Engineer: The target is an HTH LytTR-type domain-containing protein from Brevibacillus laterosporus, possibly just one domain of it: MKKMAEYMKITGIRADRKYDETDYRLLDLDDILYIGFIYQGKIKILTFHTIYGKYHPIATLEGFRVLLKDHGFRSLDSVNVVNMSKIKSVVESDADIRVYFEDGTYTTVSRAKSALLKNFPKKTIDLG

The starting design is a 63-residue minibinder: DLKIKALEFLGHLMEGRKEAFKKAGITEEEREEVAKILGYKDYKEFVREYRKWIKRYGLEVFQ

In silico complex, binder last:
């Protein structure tokens, strides 16, 4: 039984500030689709991609990889930590391998990590 | 065990709760290891990065 996971909450600050109560949201792990970076010029900003939008936590990508490994999250590329239960599809092309989520966003999969996705239905895009 | 406390610490810290280490049951002796679990080189780096994060988002009232 996963009793501790039911009560685990993480708060982040909304990337697109509304200056209301939604700027600070208590997030369940199941709200998070993946963790990655967004870029504002030269600055890369650690970001939770969630069903409520993008939120910026404190800590590091490596920290979340370690902390969330036992909660169904895995790194699929050096730039992400992915909630594996949230992957809707895997799309492979000549350029890259992508995992897509229910909101249409995606992140990448390194070739070294592609074996973690062998049980997912795979789509191939011929036109590159 | 300490990974669970680190997640609880982050929850308290990011909601702006005072004494987040104490609320998560993290001792002063454990702070360096918690910082490393969070992916920092050491506790001093964590404090510096946390202060930058607070300033970036206008959160000086948190802590």
């Amino acid at each position: 039984m996963k009793k501790m996971a039911e009560y685990m909450k993480i708060t982040g600050i909304r990337a697109d500030r509304k200056y209301d109560e939604t700027d600070y949201r208590l997030l369940d792990l199941d709200d998070i689709l993946y963790i990655g970076f967004i870029y504002q010029g030269k600055i890369k900003i650690l970001t939770f991609h969630t069903i409520y939008g993008k939120y910026h936590p404190i800590a590091t990508l490596e920290g979340f990889r370690v902390l969330l490994k036992d909660h169904g999250f895995r790194s699929l590329d050096s730039v992400n930590v992915v909630n594996m239960s949230k992957i809707k599809s895997v799309v492979e092309s000549d350029a890259d391998i992508r995992v897509y989520f229910e909101d249409g966003t995606y992140t990448t999969v390194s070739r070294a990590k592609s074996a973690l996705l062998k049980n997912f239905p795979k789509k191939t895009i011929d036109l590159g | 065990d300490l990974k669970i406390k680190a997640l609880e610490f982050l929850g308290h810290l990011m909601e702006g709760r005072k004494e987040a280490f104490k609320k998560a049951g993290i001792t002063e002796e454990e702070r360096e290891e918690v910082a490393k679990i969070l992916g920092y080189k050491d506790y001093k780096e964590f404090v510096r990065e946390y202060r930058k994060w607070i300033k970036r988002y206008g959160l000086e009232v948190f802590q």

How does it sit?

Analyst: Binder helix 1 lays Leu7, Leu10 and Met14 on a largely hydrophobic surface including target Ile58, Phe64 and Leu67. Binder Leu38 and Tyr40 meet target Thr60, while Trp53 and Tyr57 of helix 4 lie against target Ile13. All structures and binding effects here come from predicted complexes and their computed evaluation, not from measurement.

Engineer: The first step on the binder is p.Leu7Tyr + p.Glu15Gln. What happens?

Analyst: In helix 1, Leu7 rests on target Met8, Leu67 and Leu68, and Glu15 on target Thr11. The pair ranks far lower, with no reliable placement. Tyrosine may be too bulky for the leucine's niche, though the two effects are not separated.

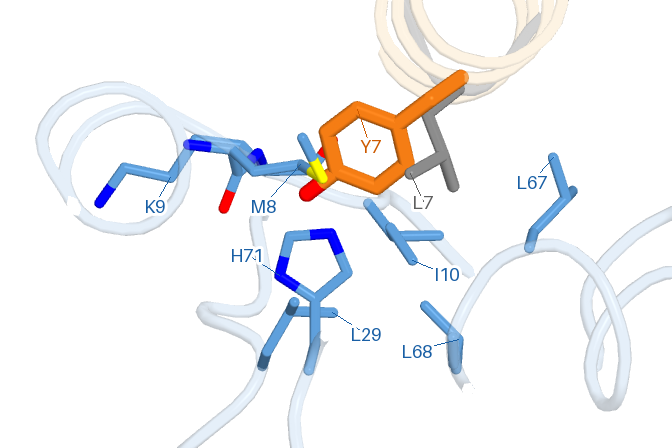
Binder p.Leu7Tyr overlaid on the earlier pose near target Met8, Leu67 and Leu68, with the old side chain gray, the new one orange and target residues blue. Throughout, dashed lines are the polar contacts of just the one model drawn; only those that persist from model to model count as bonds in the text.

Engineer: What about p.Tyr40Val?

Analyst: This loop tyrosine covers target Ala59 and Thr60 and hydrogen-bonds to the Ala59 backbone. Valine brings a large predicted loss. The pose becomes uncertain, probably because valine supplies neither the ring's reach nor its hydroxyl.

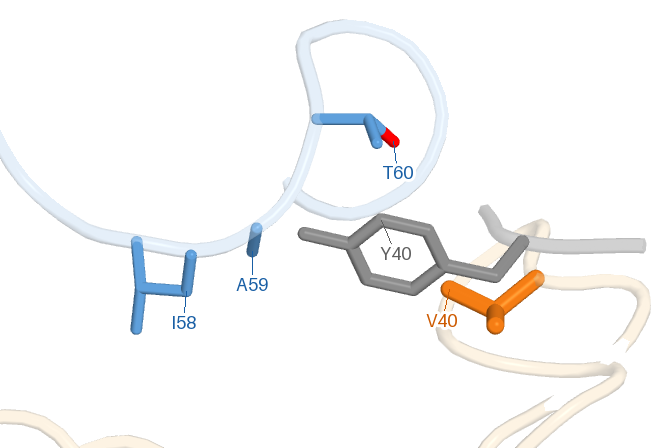
Binder p.Tyr40Val overlaid on the earlier pose, with target Ile58, Ala59 and Thr60.

Engineer: And p.Tyr50Glu + p.Tyr57Thr, in helix 4?

Analyst: Tyr50 grazes target Ile58. Tyr57 contacts target Ile13 and His56, and its backbone bonds to target Arg17. The variant ranks lower. Glu50 meets Ile58 and nearby contacts shift, while Thr57 keeps Ile13 and Arg17 but misses His56, which may contribute to the loss.

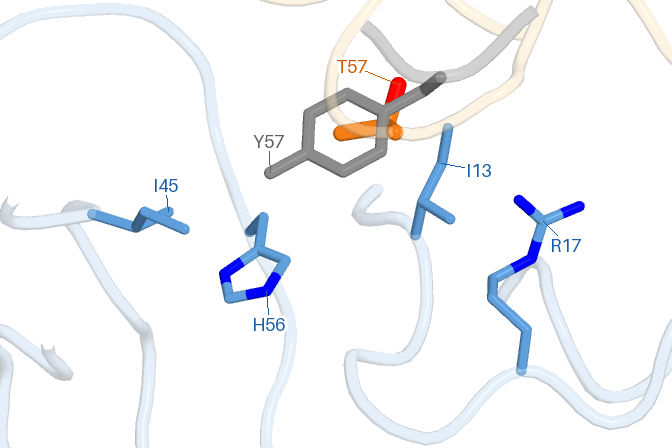
Binder p.Tyr57Thr with target Ile13, Arg17 and His56.

Engineer: How does p.Leu10Met + p.Tyr57Glu fare?

Analyst: Leu10 sits against target Ala59 and Phe64, and Tyr57 against target Ile13 and His56. The calculation strongly disfavors the pair and finds no dependable pose. Either a charge beside Ile13 or a more flexible chain at binder position 10 could be responsible.

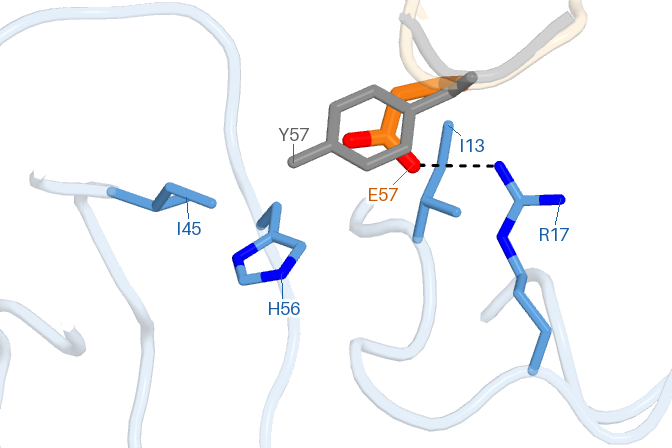
Binder p.Tyr57Glu with target Ile13, Arg17 and His56.

Engineer: What comes of p.Ile4Glu + p.Leu38Met?

Analyst: Ile4 in helix 1 only brushes target Met4, and Leu38 in helix 3 bonds through its backbone to target Thr60. This ranks higher and becomes the working design. Glu4 hydrogen-bonds to target His71 and Met38 keeps the backbone bond, although binder Tyr57 and Leu59 release target Arg17 and Tyr24, respectively. The new polar contact may help, but neither substitution is tested alone.

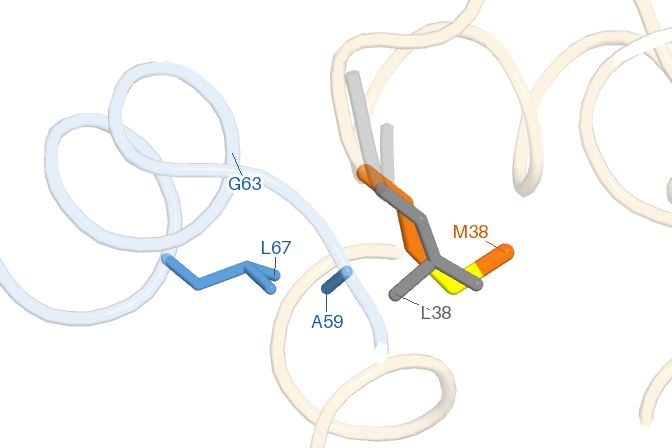
Binder p.Leu38Met with target Ala59, Gly63 and Leu67.

Engineer: From there, p.Gly11Glu + p.Trp53Val?

Analyst: Gly11 in helix 1 lies just within reach of target Lys9. Trp53 covers target Pro57 and Ile58 and bonds to the backbone of target His56 and Pro57. The predicted loss is large, and the placement unreliable. Crowding at position 11 and removal of the indole are both plausible causes.

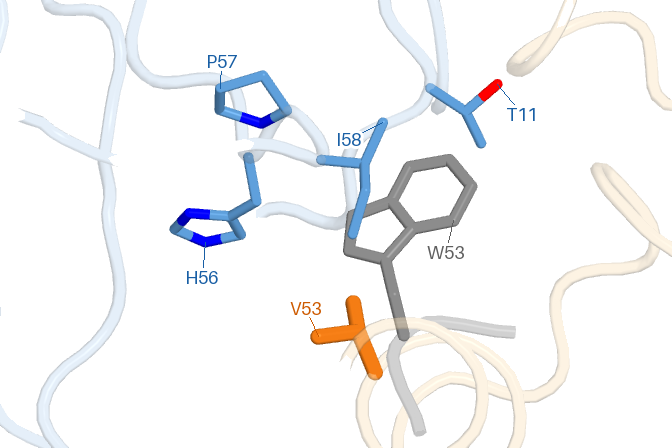
Binder p.Trp53Val overlaid on the earlier pose, with target His56, Pro57 and Ile58.

Engineer: What about p.Gly11Tyr + p.Tyr40Ser?

Analyst: Gly11 skims target Lys9, and Tyr40 holds target Ala59 and Thr60. This ranks far lower, without a settled pose. Serine, like valine, is probably too short to replace Tyr40, and a ring at position 11 may add a clash.

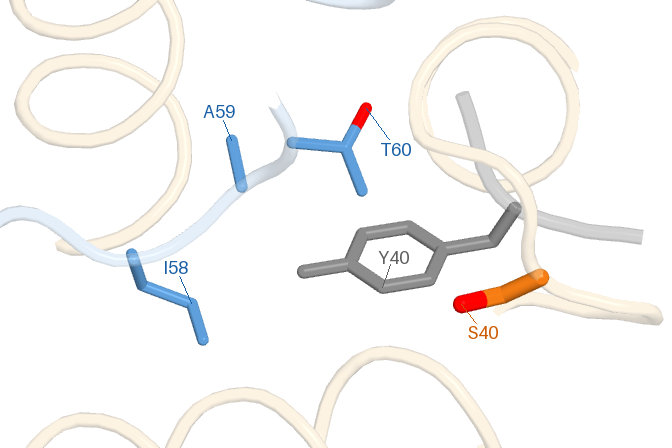
Binder p.Tyr40Ser overlaid on the earlier pose, with target Ile58, Ala59 and Thr60.

Engineer: And p.Arg17Lys + p.Leu59Thr?

Analyst: The binder's own Arg17, in helix 2, has no consistent partner, while its loop residue Leu59 now leans on target Tyr19. The pair is disfavored. Neither new residue engages the target steadily, so lost leucine packing is a possible cause.

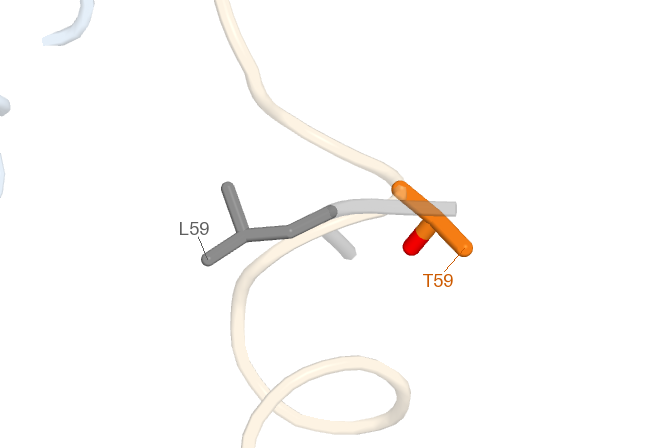
Binder p.Leu59Thr, with the old binder overlaid on the new pose and no target residue near enough to draw.

Engineer: What does p.Trp53Leu do alone?

Analyst: It replaces the indole spanning target His56, Pro57 and Ile58, and the design ranks lower. Leu53 retains only Ile58, and binder Met14 loses Pro57 and Ile58. New bonds from binder Leu10 to target Thr11 apparently cannot compensate for a smaller side chain with no hydrogen-bond donor.

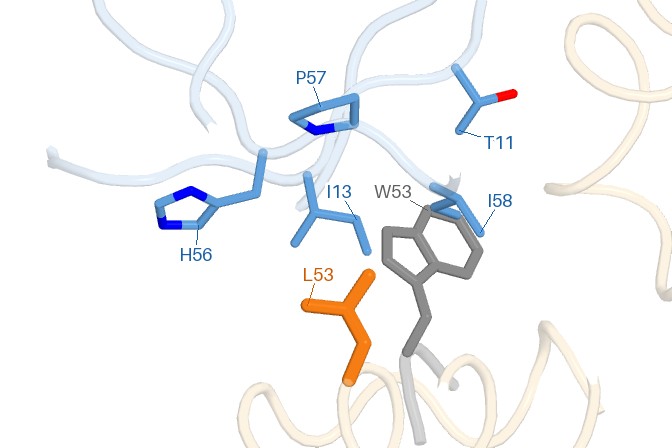
Binder p.Trp53Leu with target His56, Pro57 and Ile58.

Engineer: And p.Tyr57Val?

Analyst: Tyr57 lies across target Ile13 and His56. Valine gives a predicted loss. It keeps Ile13 and restores the backbone bond to target Arg17 but, like threonine, misses His56, suggesting that the ring's reach matters.

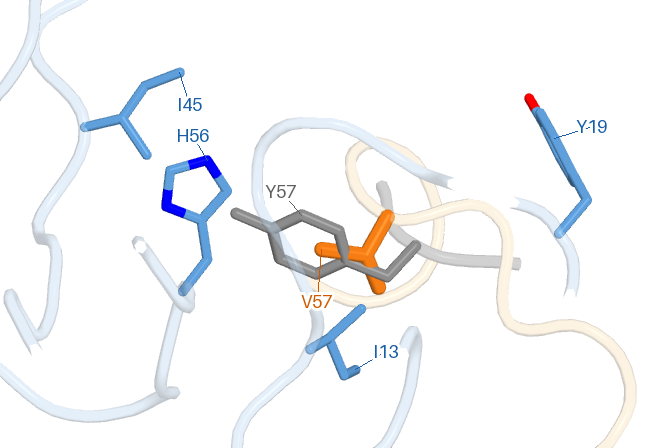
Binder p.Tyr57Val with target Ile13, Tyr19 and His56.

Engineer: How about p.Ala6Glu + p.Leu7Glu?

Analyst: In helix 1, Ala6 scarcely meets target Leu67, while Leu7 nestles among target Met8, Leu67 and Leu68. The step is heavily disfavored and yields no trustworthy pose. Burying carboxylates on that greasy patch would probably be costly.

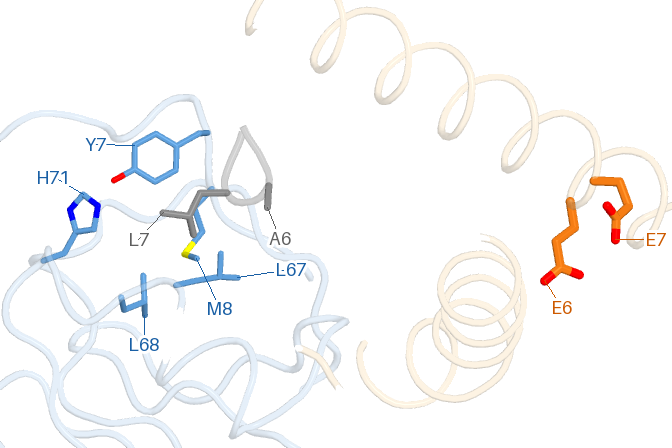
Binder p.Ala6Glu + p.Leu7Glu overlaid on the earlier pose, with target Met8, Leu67 and Leu68.

Engineer: What happens with p.Leu7Met + p.Arg56Tyr?

Analyst: Leu7 occupies that same patch, and Arg56 in helix 4 grazes target Ile43. The variant ranks far lower, with its position unresolved. Methionine is also hydrophobic, so leucine's shape may matter, but the new tyrosine could equally be at fault.

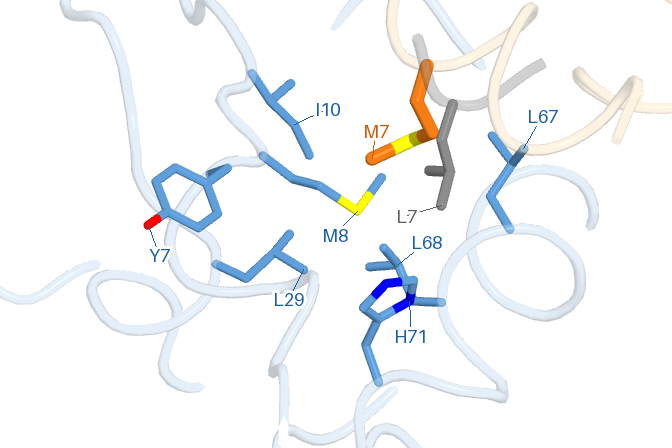
Binder p.Leu7Met with target Met8, Leu67 and Leu68.

Engineer: And p.Gly11Ile + p.Trp53Leu?

Analyst: Gly11 borders target Lys9, and Trp53 engages target His56 through Ile58. A large predicted loss follows, with no reliable pose. Leu53 alone costs less in the same background, so Ile11 appears to add harm, perhaps by crowding the target strand.

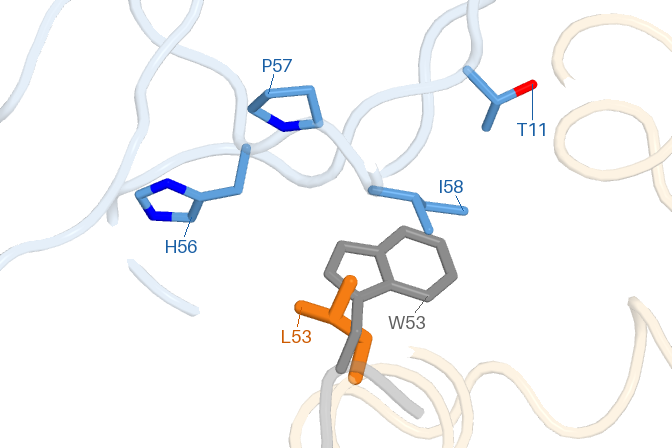
Binder p.Trp53Leu with target Thr11, His56, Pro57 and Ile58.

Engineer: What about p.Gln63Asp?

Analyst: The binder's C-terminal Gln63 has no lasting target contact. Aspartate is favored by the calculation and joins the working design. It has no steady partner either. Elsewhere, the backbones of binder Leu10 and Gly11 gain bonds to target Thr11 and Lys9, respectively, while binder Met14 loses packing and Trp53 loses its bond to target Pro57. The contacts do not explain how Asp63 helps.

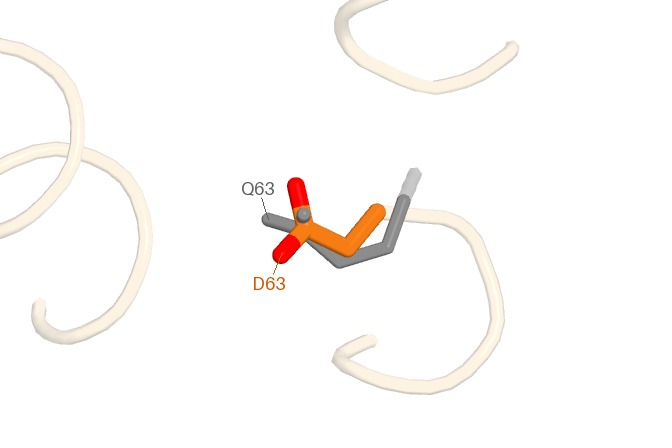
Binder p.Gln63Asp, with no target residue near enough to draw.

Engineer: How does p.Glu8Ala + p.Leu13Val fare?

Analyst: Both sit in helix 1, where Glu8 has no regular target partner and Leu13 touches target Ile58. The pair brings a predicted gain and is carried forward. Val13 meets target Thr11 as well as Ile58, and binder Trp53 leaves Thr11 and regains its bond to target Pro57. Valine may fit more neatly, though Ala8 could also help by stabilizing the helix.

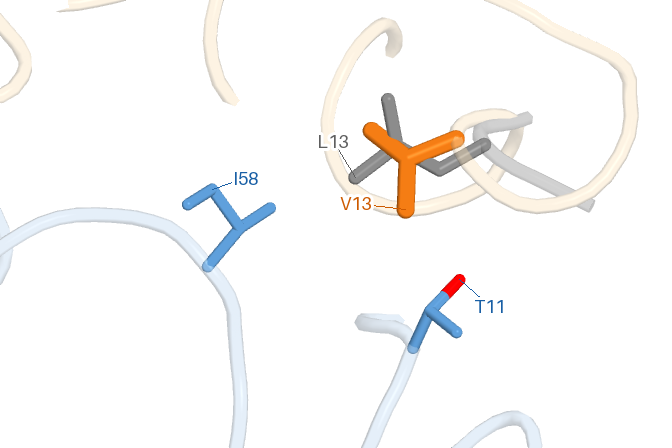
Binder p.Leu13Val with target Thr11 and Ile58.

Engineer: And p.Gly11Ser + p.Trp53Leu?

Analyst: The Gly11 backbone now bonds to target Thr11, and Trp53 contacts target Ile13 and His56 through Ile58. This ranks far lower. Ser11 makes only glancing contacts, Leu53 lacks the indole's hydrogen bonds, and binder Tyr40 loses its bond to target Ala59. Even serine may be too large at position 11, although its effect is not isolated.

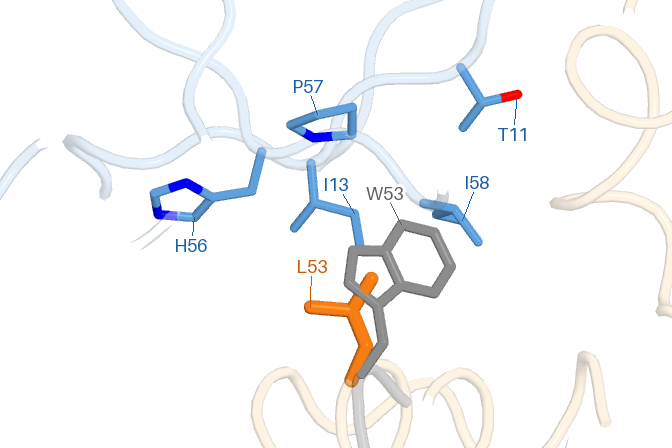
Binder p.Trp53Leu with target Ile13, His56, Pro57 and Ile58.

Engineer: What does p.Met14Leu do?

Analyst: Met14 in helix 1 now rests on target Thr11 and Tyr24. The ranking is essentially unchanged, so methionine stays. Leu14 keeps both contacts and adds target Ile13, suggesting that another nonpolar shape serves about as well.

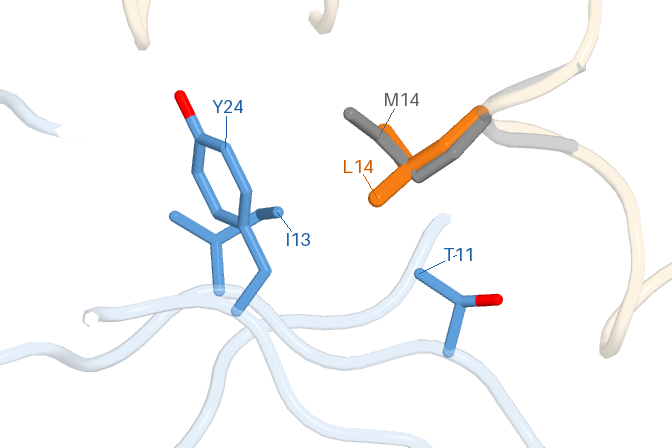
Binder p.Met14Leu with target Thr11, Ile13 and Tyr24.

Engineer: And p.Met14Pro + p.Met38Leu?

Analyst: Met14 touches target Thr11 and Tyr24, and the Met38 backbone bonds to target Thr60. The variant ranks about level and is not adopted. Those contacts persist, with Pro14 adding target Leu26 and Leu38 adding target Ala59, but binder Gly11 loses its bond to Thr11, among other shifts. Gains and losses may cancel.

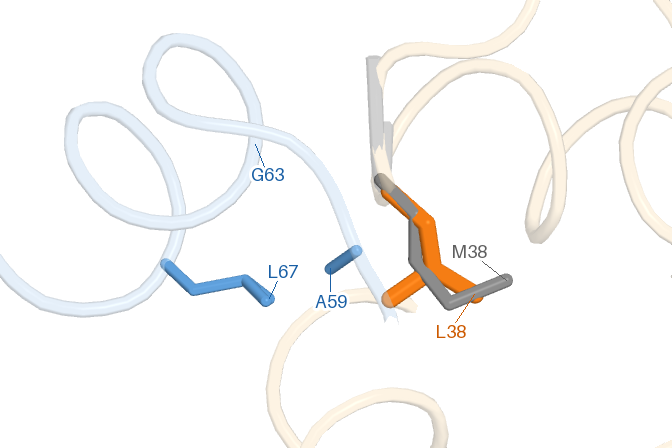
Binder p.Met38Leu with target Ala59, Gly63 and Leu67.

Engineer: Which design is best overall?

Analyst: The one carrying p.Ile4Glu + p.Glu8Ala + p.Leu13Val + p.Leu38Met + p.Gln63Asp. It ranks far higher than the start, with a confidently predicted interface in which Glu4 forms a salt bridge to target Lys2. Its sequence is: DLKEKALAFLGHVMEGRKEAFKKAGITEEEREEVAKIMGYKDYKEFVREYRKWIKRYGLEVFD

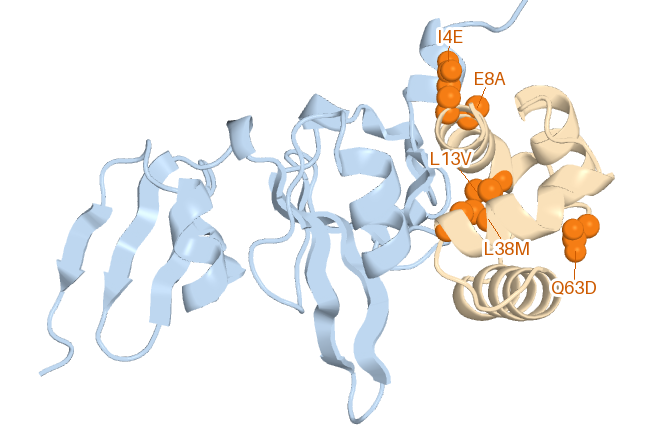
The whole final complex, with the target pale blue, the binder pale orange and side chains that differ from the start as orange spheres.

Engineer: So what does this target want from a binder?

Analyst: The predictions favor aromatics that combine reach with packing: Tyr40 and Trp53, which also hydrogen-bond to the target backbone between His56 and Ala59, and Tyr57, which spans target Ile13 and His56. Single substitutions support all three.

On helix 1, they favor Leu7 against target Leu67 and Leu68, Leu10 against target Phe64, and Gly11 close to the target strand, though that evidence comes from paired substitutions. Binder position 14 tolerates several nonpolar shapes, and position 38 bonds to target Thr60 through its backbone as either leucine or methionine. Glu4 with Met38, and Ala8 with Val13, are favored as pairs, and Asp63 alone.

The calculations argue against shrinking the three aromatics, adding a side chain at binder position 11, or placing charge on the target's hydrophobic patches.